# Side-chain changes in a nanobody modelled against a DUF1311 domain-containing protein

The target was a DUF1311 domain-containing protein from *Pseudomonas fluorescens*.

Target sequence: MHGRLYLSALLLAGPALASEPSRYSYDEAPTDGYMYAVRYQQAKLACESLPDDLEADYAKAMRLTKEASPKFERTYAKGLTANIRWRKPATSEDQQQECEQSQHALRVTVNLARQWFPGGW

Starting nanobody, numbered sequentially along the chain: QVQLVESGGGLVQPGGSLRLSCVDSRSIVGSSELNWYRQAPGKERELVAALTPSGSTYYADSVKGRFTISRDNAKNTVYLQMRDLKPEDTAVYYCNLLDYDGLRWSPWGQGTQVTVSS

Modelled complex:
Amino acid sequence: MHGRLYLSALLLAGPALASEPSRYSYDEAPTDGYMYAVRYQQAKLACESLPDDLEADYAKAMRLTKEASPKFERTYAKGLTANIRWRKPATSEDQQQECEQSQHALRVTVNLARQWFPGGW
Amino acid sequence: QVQLVESGGGLVQPGGSLRLSCVDSRSIVGSSELNWYRQAPGKERELVAALTPSGSTYYADSVKGRFTISRDNAKNTVYLQMRDLKPEDTAVYYCNLLDYDGLRWSPWGQGTQVTVSS
Repeated sequence: MHGRLYLSALLLAGPALASEPSRYSYDEAPTDGYMYAVRYQQAKLACESLPDDLEADYAKAMRLTKEASPKFERTYAKGLTANIRWRKPATSEDQQQECEQSQHALRVTVNLARQWFPGGW
Repeated sequence: QVQLVESGGGLVQPGGSLRLSCVDSRSIVGSSELNWYRQAPGKERELVAALTPSGSTYYADSVKGRFTISRDNAKNTVYLQMRDLKPEDTAVYYCNLLDYDGLRWSPWGQGTQVTVSS
């Protein structure tokens, strides 16, 4: 029977030694959000619309990561205001490829966040 | 449109090492997010390593401590140094980049095959 005392003991074990759901697959959750904000902006520019589930999942991943790191939150905000000079691709085929790669990058990030924060999904 | 060419793959025994290269024709490696992905047969392409312009790195848990992503801006080249290779590292490895100026992804290349078996 696992009681409240087990939760206290698990906290003492720390993230590095525990087999808790908080283990991470790419180091630990990131503390620099600039890249993640730029990826999001690029995806919005490359796609006419993102699938609703992907947009919601990415927003959740960003929320969890901001809650874990004030530095991530500040740098993410900076990334959203970056001076980006996006150029629309010349053909619809090229634009589709950009959109597909952008969505893939967001899905990779969502999958990482599920591993960083398993209790939050 | 930037073109990336992967090379350096091959057949290697477990525990061996390889260094993959990814050459960029337009000299934008230093201002770009750089990524290595891999795809094993029947599986989705997965991120293996990433390097930001600021020097931050990310690695898949399965390769952390064994793989190192790096760049040489003078040679317009991205590297993936792989050590202590395991059969589960068998895959086609792809690089790509996201150029923060213009905000364009590189097209996927043909990749380079890594096979780890005795």

All structures and binding outcomes described here came from computational prediction, and none was measured.

## CDR2 position 58 and the CDR3 loop

The first step combined Tyr58→Ser in CDR2 with Arg104→Gly in CDR3, and predicted affinity decreased sharply from that of the starting design. Tyr58 had packed against target Met35 and Tyr36, while Arg104 had rested on target Pro89 and formed a salt bridge with target Glu98. The variant could not be placed reliably on the target. Either truncation might have been responsible, and both were discarded.

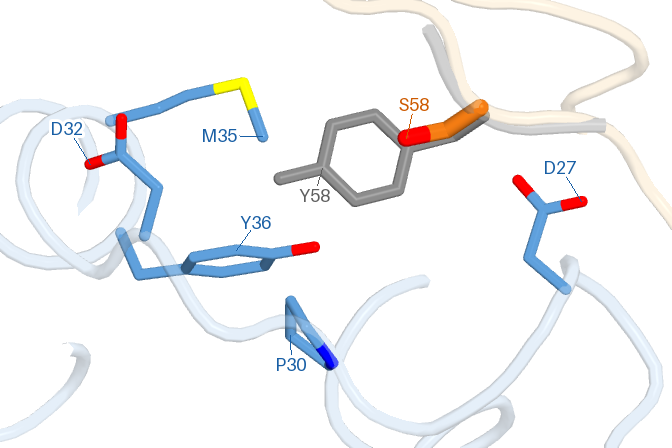
Tyr58→Ser overlaid on the earlier pose near target Pro30, Met35 and Tyr36, with the old side chain gray, the new one orange and target residues blue. Dashes in these pictures mark polar contacts in a single prediction; only those that persist from model to model count as bonds in the text.

Asp101→Leu, in CDR3, was predicted to diminish binding. The aspartate had formed a salt bridge with target Arg85, which a hydrocarbon side chain cannot do. Loss of this pairing is a plausible cause, although the variant's pose was too uncertain to confirm it. Asp101 was retained.

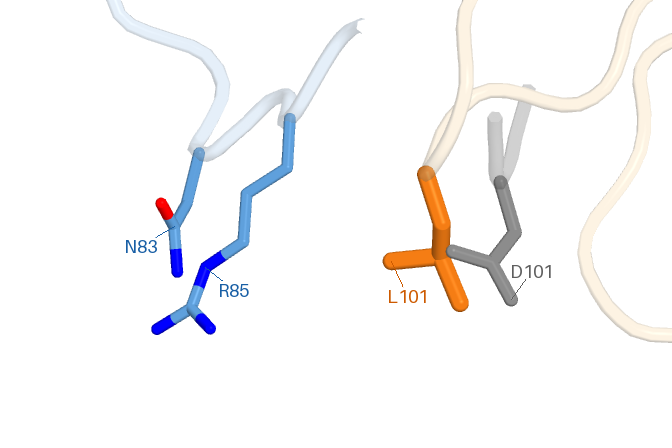
Asp101→Leu beside target Asn83 and Arg85.

Arg104→Ala together with Ser106→Thr, both in CDR3, was predicted to be highly damaging. Alanine has neither the charge to pair with target Glu98 nor the length of the arginine that lay on target Pro89. Ser106 had hydrogen-bonded to target Gln101 through its backbone, which threonine could in principle also do. No dependable pose emerged, and the pair was dropped. Suspicion falls on the loss of Arg104, shared with the first step, but that change was not isolated.

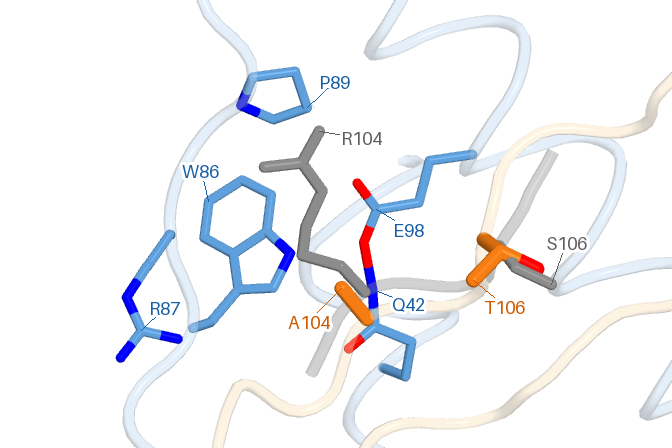
Arg104→Ala and Ser106→Thr with target Trp86, Arg87, Pro89 and Glu98.

With Tyr58→Glu alone, predicted affinity increased, and this variant became the running best. The glutamate packed against target Pro30 in place of the tyrosine's contacts with target Met35 and Tyr36. In CDR3, Trp105 exchanged its hydrogen bond to target Ser102 for a packing contact. These shifts did not clearly explain the gain, but they indicated that position 58 did not need an aromatic ring.

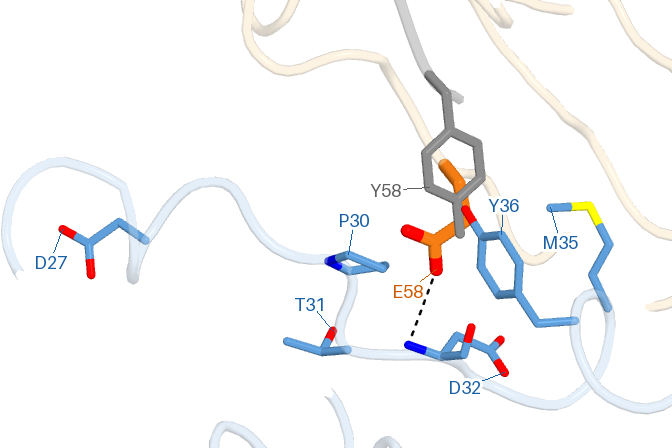
Tyr58→Glu near target Pro30, Thr31, Met35 and Tyr36.

## CDR1 and the base of CDR3

Predicted binding was greatly reduced by Glu33→Asn in CDR1. In the starting design, Glu33 had packed on target Met35 and formed a salt bridge with target Arg39. Asparagine is shorter and neutral, so it probably could not satisfy the arginine in the same way. The modelled arrangement was unreliable, and Glu33 stayed.

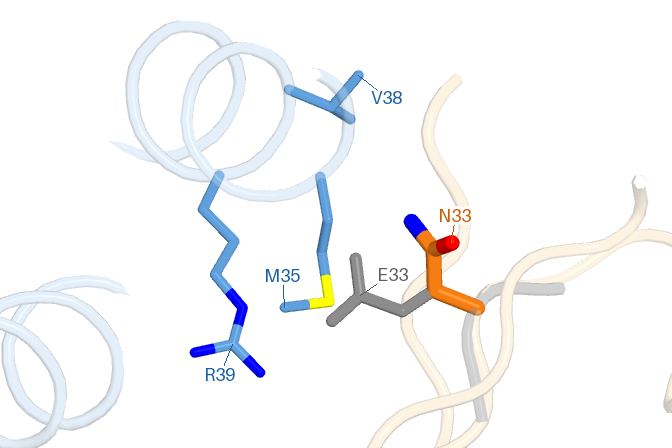
Glu33→Asn superimposed on the earlier pose, with target Met35, Val38 and Arg39.

Pro107→Thr, at the end of CDR3, was predicted to diminish binding severely and was not kept. The proline had made no persistent contact with the target, and the variant lacked a trustworthy pose, so contacts offered no explanation. Because proline restricts the backbone, it may have helped position the nearby Trp105 and Trp108, both of which packed on target Gln101 in the starting design.

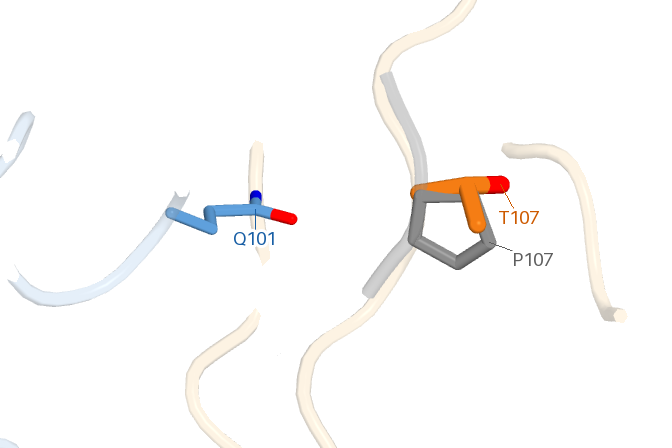
Pro107→Thr overlaid on the earlier pose beside target Gln101.

## CDR2 and the helix-facing side of CDR3

The CDR2 mutations Leu51→Ile and Ser54→Asp were together predicted to be advantageous, and both entered the running best. Neither original residue had held a stable contact. Ile51 only grazed target Met35, whereas Asp54 packed against target Tyr34 and formed a salt bridge with target Lys78. Elsewhere, Thr52 gained packing on target Tyr34, Glu58 on target Thr31 and Asp61 on target Trp116, while Trp105 lost its packing on target Ser102. The new charge pair is an attractive explanation, but the contributions of the mutations could not be separated.

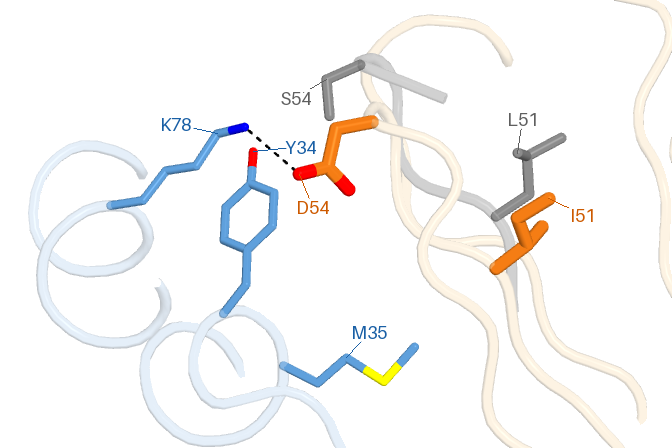
Ser54→Asp and Leu51→Ile with target Tyr34, Met35 and Lys78.

Predicted affinity decreased steeply when Tyr59→Gln in CDR2 was combined with Leu98→Ile in CDR3. Tyr59 had merely brushed target Leu112, and Leu98 had packed on target Gln42. Isoleucine branches closer to the backbone than leucine and may have fitted less well against that helix. With no convincing pose, the loss could not be assigned to either mutation, and both were rejected.

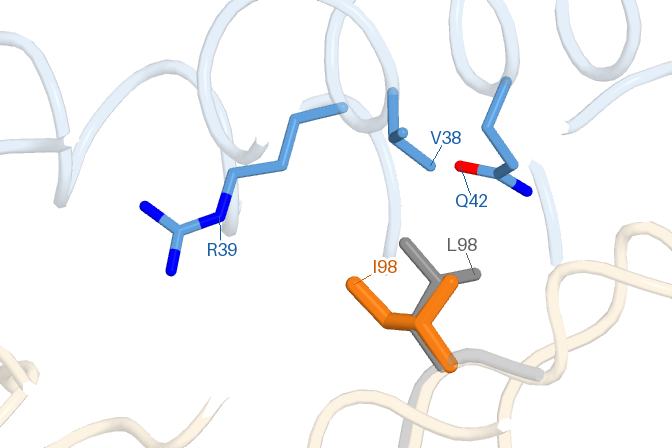
Leu98→Ile placed on the earlier pose, with target Val38, Arg39 and Gln42.

Tyr100→Asn with Leu103→Val, both in CDR3, was predicted to be very damaging. Tyr100 had covered target Tyr34 and Val38. Leu103 had packed on target Gln42 and hydrogen-bonded to it through the backbone. Both replacements were smaller and presumably supplied less nonpolar surface, although the variant's placement remained uncertain. The running best was unchanged.

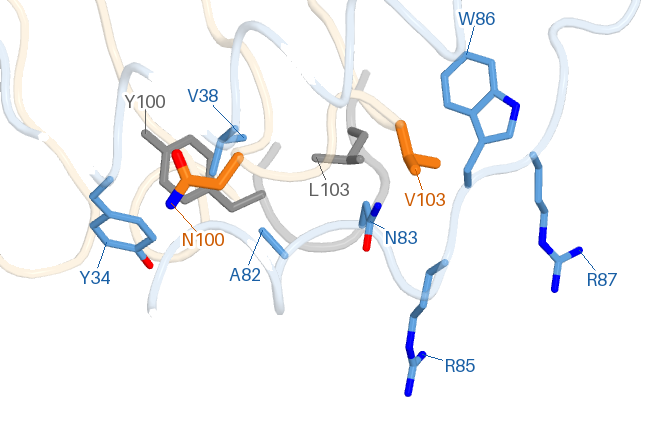
Leu103→Val and Tyr100→Asn overlaid on the earlier pose near target Tyr34, Val38, Arg85 and Trp86.

The reversion Glu58→Tyr in CDR2 greatly reduced predicted binding. In the running best, Glu58 had come to form a salt bridge with target Arg39, hydrogen-bond to target Thr31 and pack on target Thr31, Met35 and Leu112. The tyrosine instead lay along target Pro30, Thr31 and Asp32, with a hydrogen bond to the aspartate. Packing was also lost between Thr52 and target Met35, Ser56 and target Asp32, and Arg104 and target Trp86. Glutamate had now been favored over tyrosine in both backgrounds, here perhaps because of its charge, and it was retained.

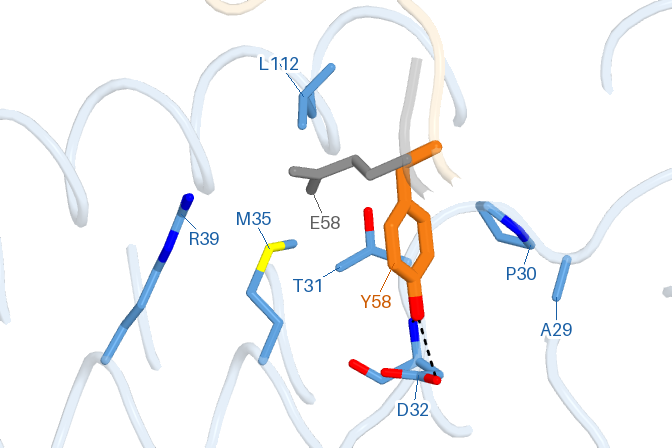
Glu58→Tyr among target Pro30, Thr31, Asp32, Met35, Arg39 and Leu112.

Pairing Leu98→Phe with Tyr100→Met in CDR3 produced a large decrease in predicted affinity. Phenylalanine added bulk where leucine had met target Gln42, and methionine put a flexible chain in place of the ring on target Tyr34 and Val38. The model found no well-defined pose, and neither mutation was kept. Since both replacements were hydrophobic, shape probably mattered at one or both sites.

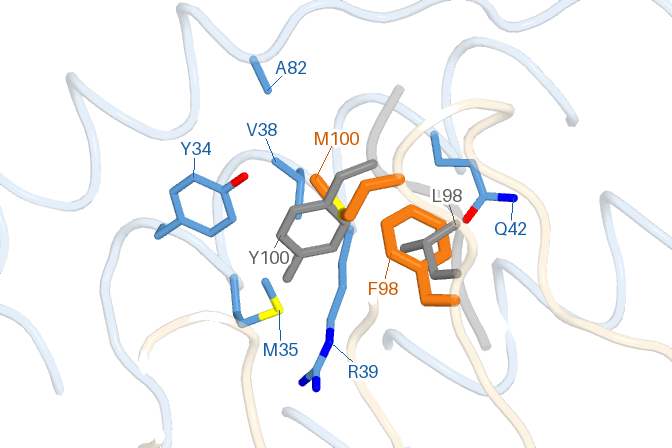
Tyr100→Met and Leu98→Phe near target Tyr34, Val38 and Gln42.

## Contacts around target Arg39, Gln42 and Leu112

Glu33→Leu in CDR1, made with Leu103→Asn in CDR3, was predicted to diminish binding greatly. Leu33 packed on target Met35, but the salt bridge to target Arg39 was gone. Asn103 hydrogen-bonded to the side chain and backbone of target Gln42, packed on target Gln42, Ile84 and Trp86, and made a backbone hydrogen bond with target Arg85. Asp101 gained a salt bridge with target Arg87 and Trp105 gained packing on target Gln42, while Ser56 lost its packing on target Asp32 and Tyr100 its packing on target Tyr34.

The new contacts evidently did not compensate, and the pair was discarded. As with Glu33→Asn, losing the charge opposite target Arg39 may have been costly, though burying a polar group at position 103 could also have contributed.

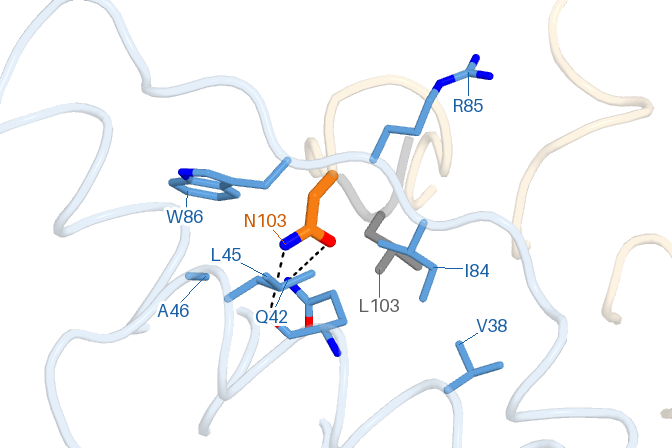
Leu103→Asn among target Gln42, Ile84, Arg85 and Trp86.

Predicted binding was also much reduced by Leu98→Lys with Tyr100→Val in CDR3. Lysine brought a positive charge to the site that had packed on target Gln42, near the likewise positive target Arg39. Valine was probably too small to span target Tyr34 and Val38 as the tyrosine had. These explanations remain inferences, because no reliable pose was obtained. Leu98 and Tyr100 stayed.

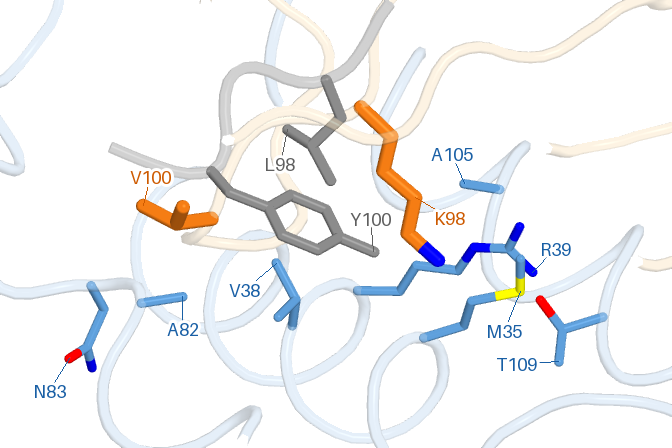
Tyr100→Val and Leu98→Lys superimposed on the earlier pose, with target Met35, Val38 and Arg39.

On its own, Tyr59→Lys in CDR2 was predicted to be strongly damaging. The tyrosine had only skimmed target Leu112, and the lysine made similarly faint contact with target Pro30, Leu112 and Trp116. In CDR3, Tyr100 gained packing on target Ile84 and a backbone hydrogen bond with target Arg85, Asp101 gained a salt bridge with target Arg87, and Arg104 lost its packing on target Trp86. These changes did not account for so large a loss. Tyr59, which was retained, may support the nanobody's own structure.

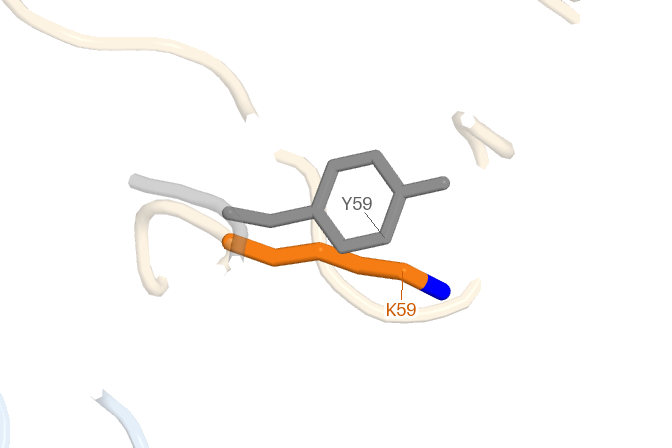
Tyr59→Lys, with no target residue close enough to be drawn.

## CDR1 and CDR2 around target Tyr34

Ser31→Arg in CDR1, together with Ile51→Val in CDR2, was predicted to boost binding, and the variant became the running best. Ser31 had made no lasting contact, whereas the longer arginine hydrogen-bonded to target Tyr34. Val51, like the isoleucine, was only in marginal contact with target Met35. Leu103 gained packing on target Gln41, and Asp61 lost its packing on target Trp116. The arginine's reach may explain the improvement, but it was not tested without the valine.

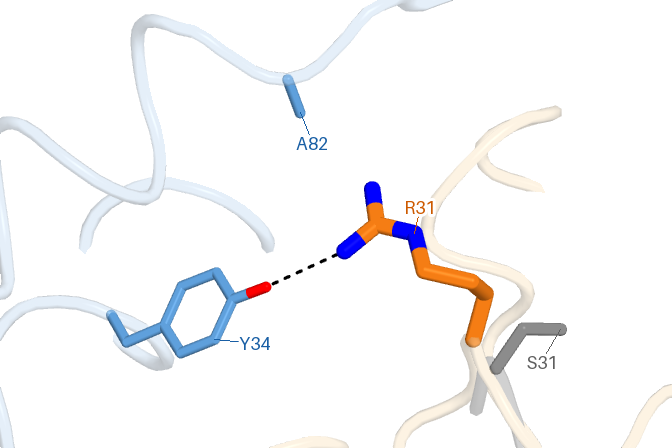
Ser31→Arg near target Tyr34 and Ala82.

Predicted affinity decreased substantially with Pro53→His in CDR2. Both residues made only glancing contact with target Tyr34, but the neighbouring Thr52 and Asp54 lost their packing on that ring. Asp101 also lost its backbone hydrogen bond with target Arg85. The proline may have held CDR2 in a shape that presented its neighbours to the target, and it was kept.

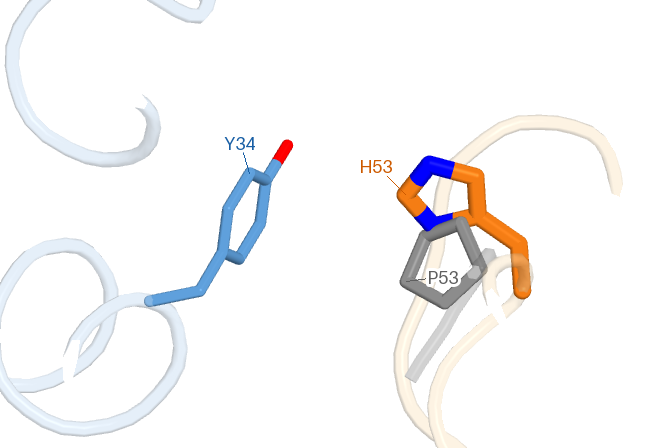
Pro53→His beside target Tyr34.

Pro53→Met in CDR2 with Leu98→Ile in CDR3 was predicted to be severely damaging, leaving the running best unchanged. The variant could not be positioned with any certainty. It removed the proline beside target Tyr34 and altered the branching of the residue on target Gln42. The result was consistent with a structural role for Pro53, but Leu98→Ile had also appeared in an earlier unfavorable pair, so either mutation could have contributed.

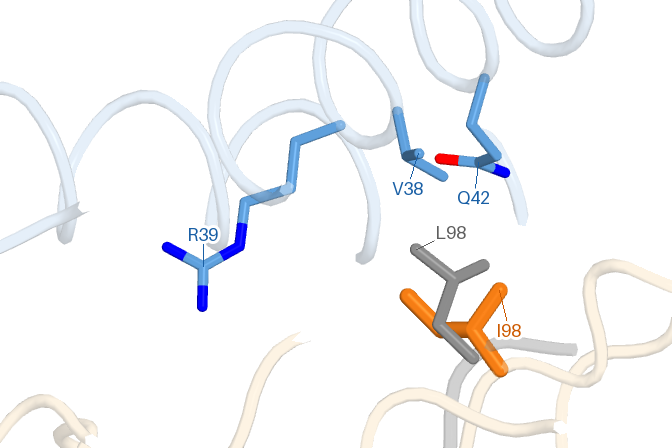
Leu98→Ile overlaid on the earlier pose near target Val38, Arg39 and Gln42.

## The resulting interface

The overall best design carried Ser31→Arg, Leu51→Val (by way of isoleucine), Ser54→Asp and Tyr58→Glu. Its predicted binding was greatly improved over the start, and its interface was modelled with confidence.

Final sequence: QVQLVESGGGLVQPGGSLRLSCVDSRSIVGRSELNWYRQAPGKERELVAAVTPDGSTEYADSVKGRFTISRDNAKNTVYLQMRDLKPEDTAVYYCNLLDYDGLRWSPWGQGTQVTVSS

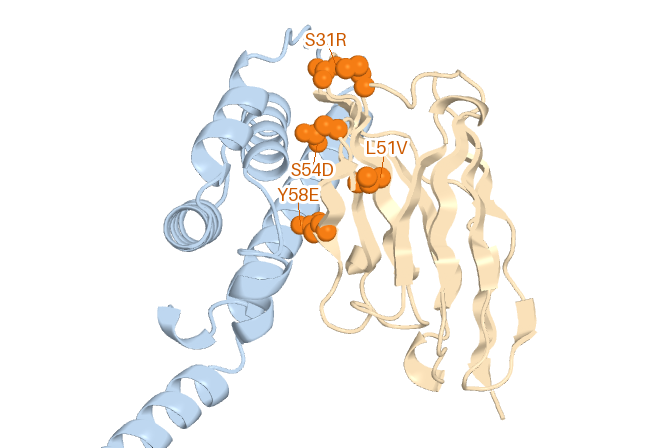
The whole final complex, with the target pale blue, the binder pale orange and side chains that differ from the start as orange spheres.

The predictions favored acidic binder residues opposite the target's basic ones: Glu33 and Glu58 at target Arg39, and Asp54 at target Lys78. Aspartate was also preferred to leucine at position 101, although its final contact with target Arg85 was through the backbone. Conversely, the binder's Arg104 supplied a long, positive side chain that paired with target Glu98 and lay on target Trp86 and Pro89.

Around target Tyr34, the favored design offered a long hydrogen-bond donor at position 31, packing from Thr52 and Asp54, and an aromatic ring at position 100 that also covered target Val38. Leucines at 98 and 103 met target Gln42. Support for positions 31, 54, 98, 100, 103 and 104 came only from paired mutations and is therefore less certain. The binder's Trp105 and Trp108 on target Gln101, Tyr37 on target His104 and Leu47 on target Val108 extended the interface but were never varied.

The predictions argued against removing the charges at binder positions 33, 58, 101 and 104, and against shrinking or reshaping the hydrophobic side chains of CDR3. They also favored keeping Pro53, Tyr59 and Pro107, whose replacement was costly even though they made little or no contact with the target.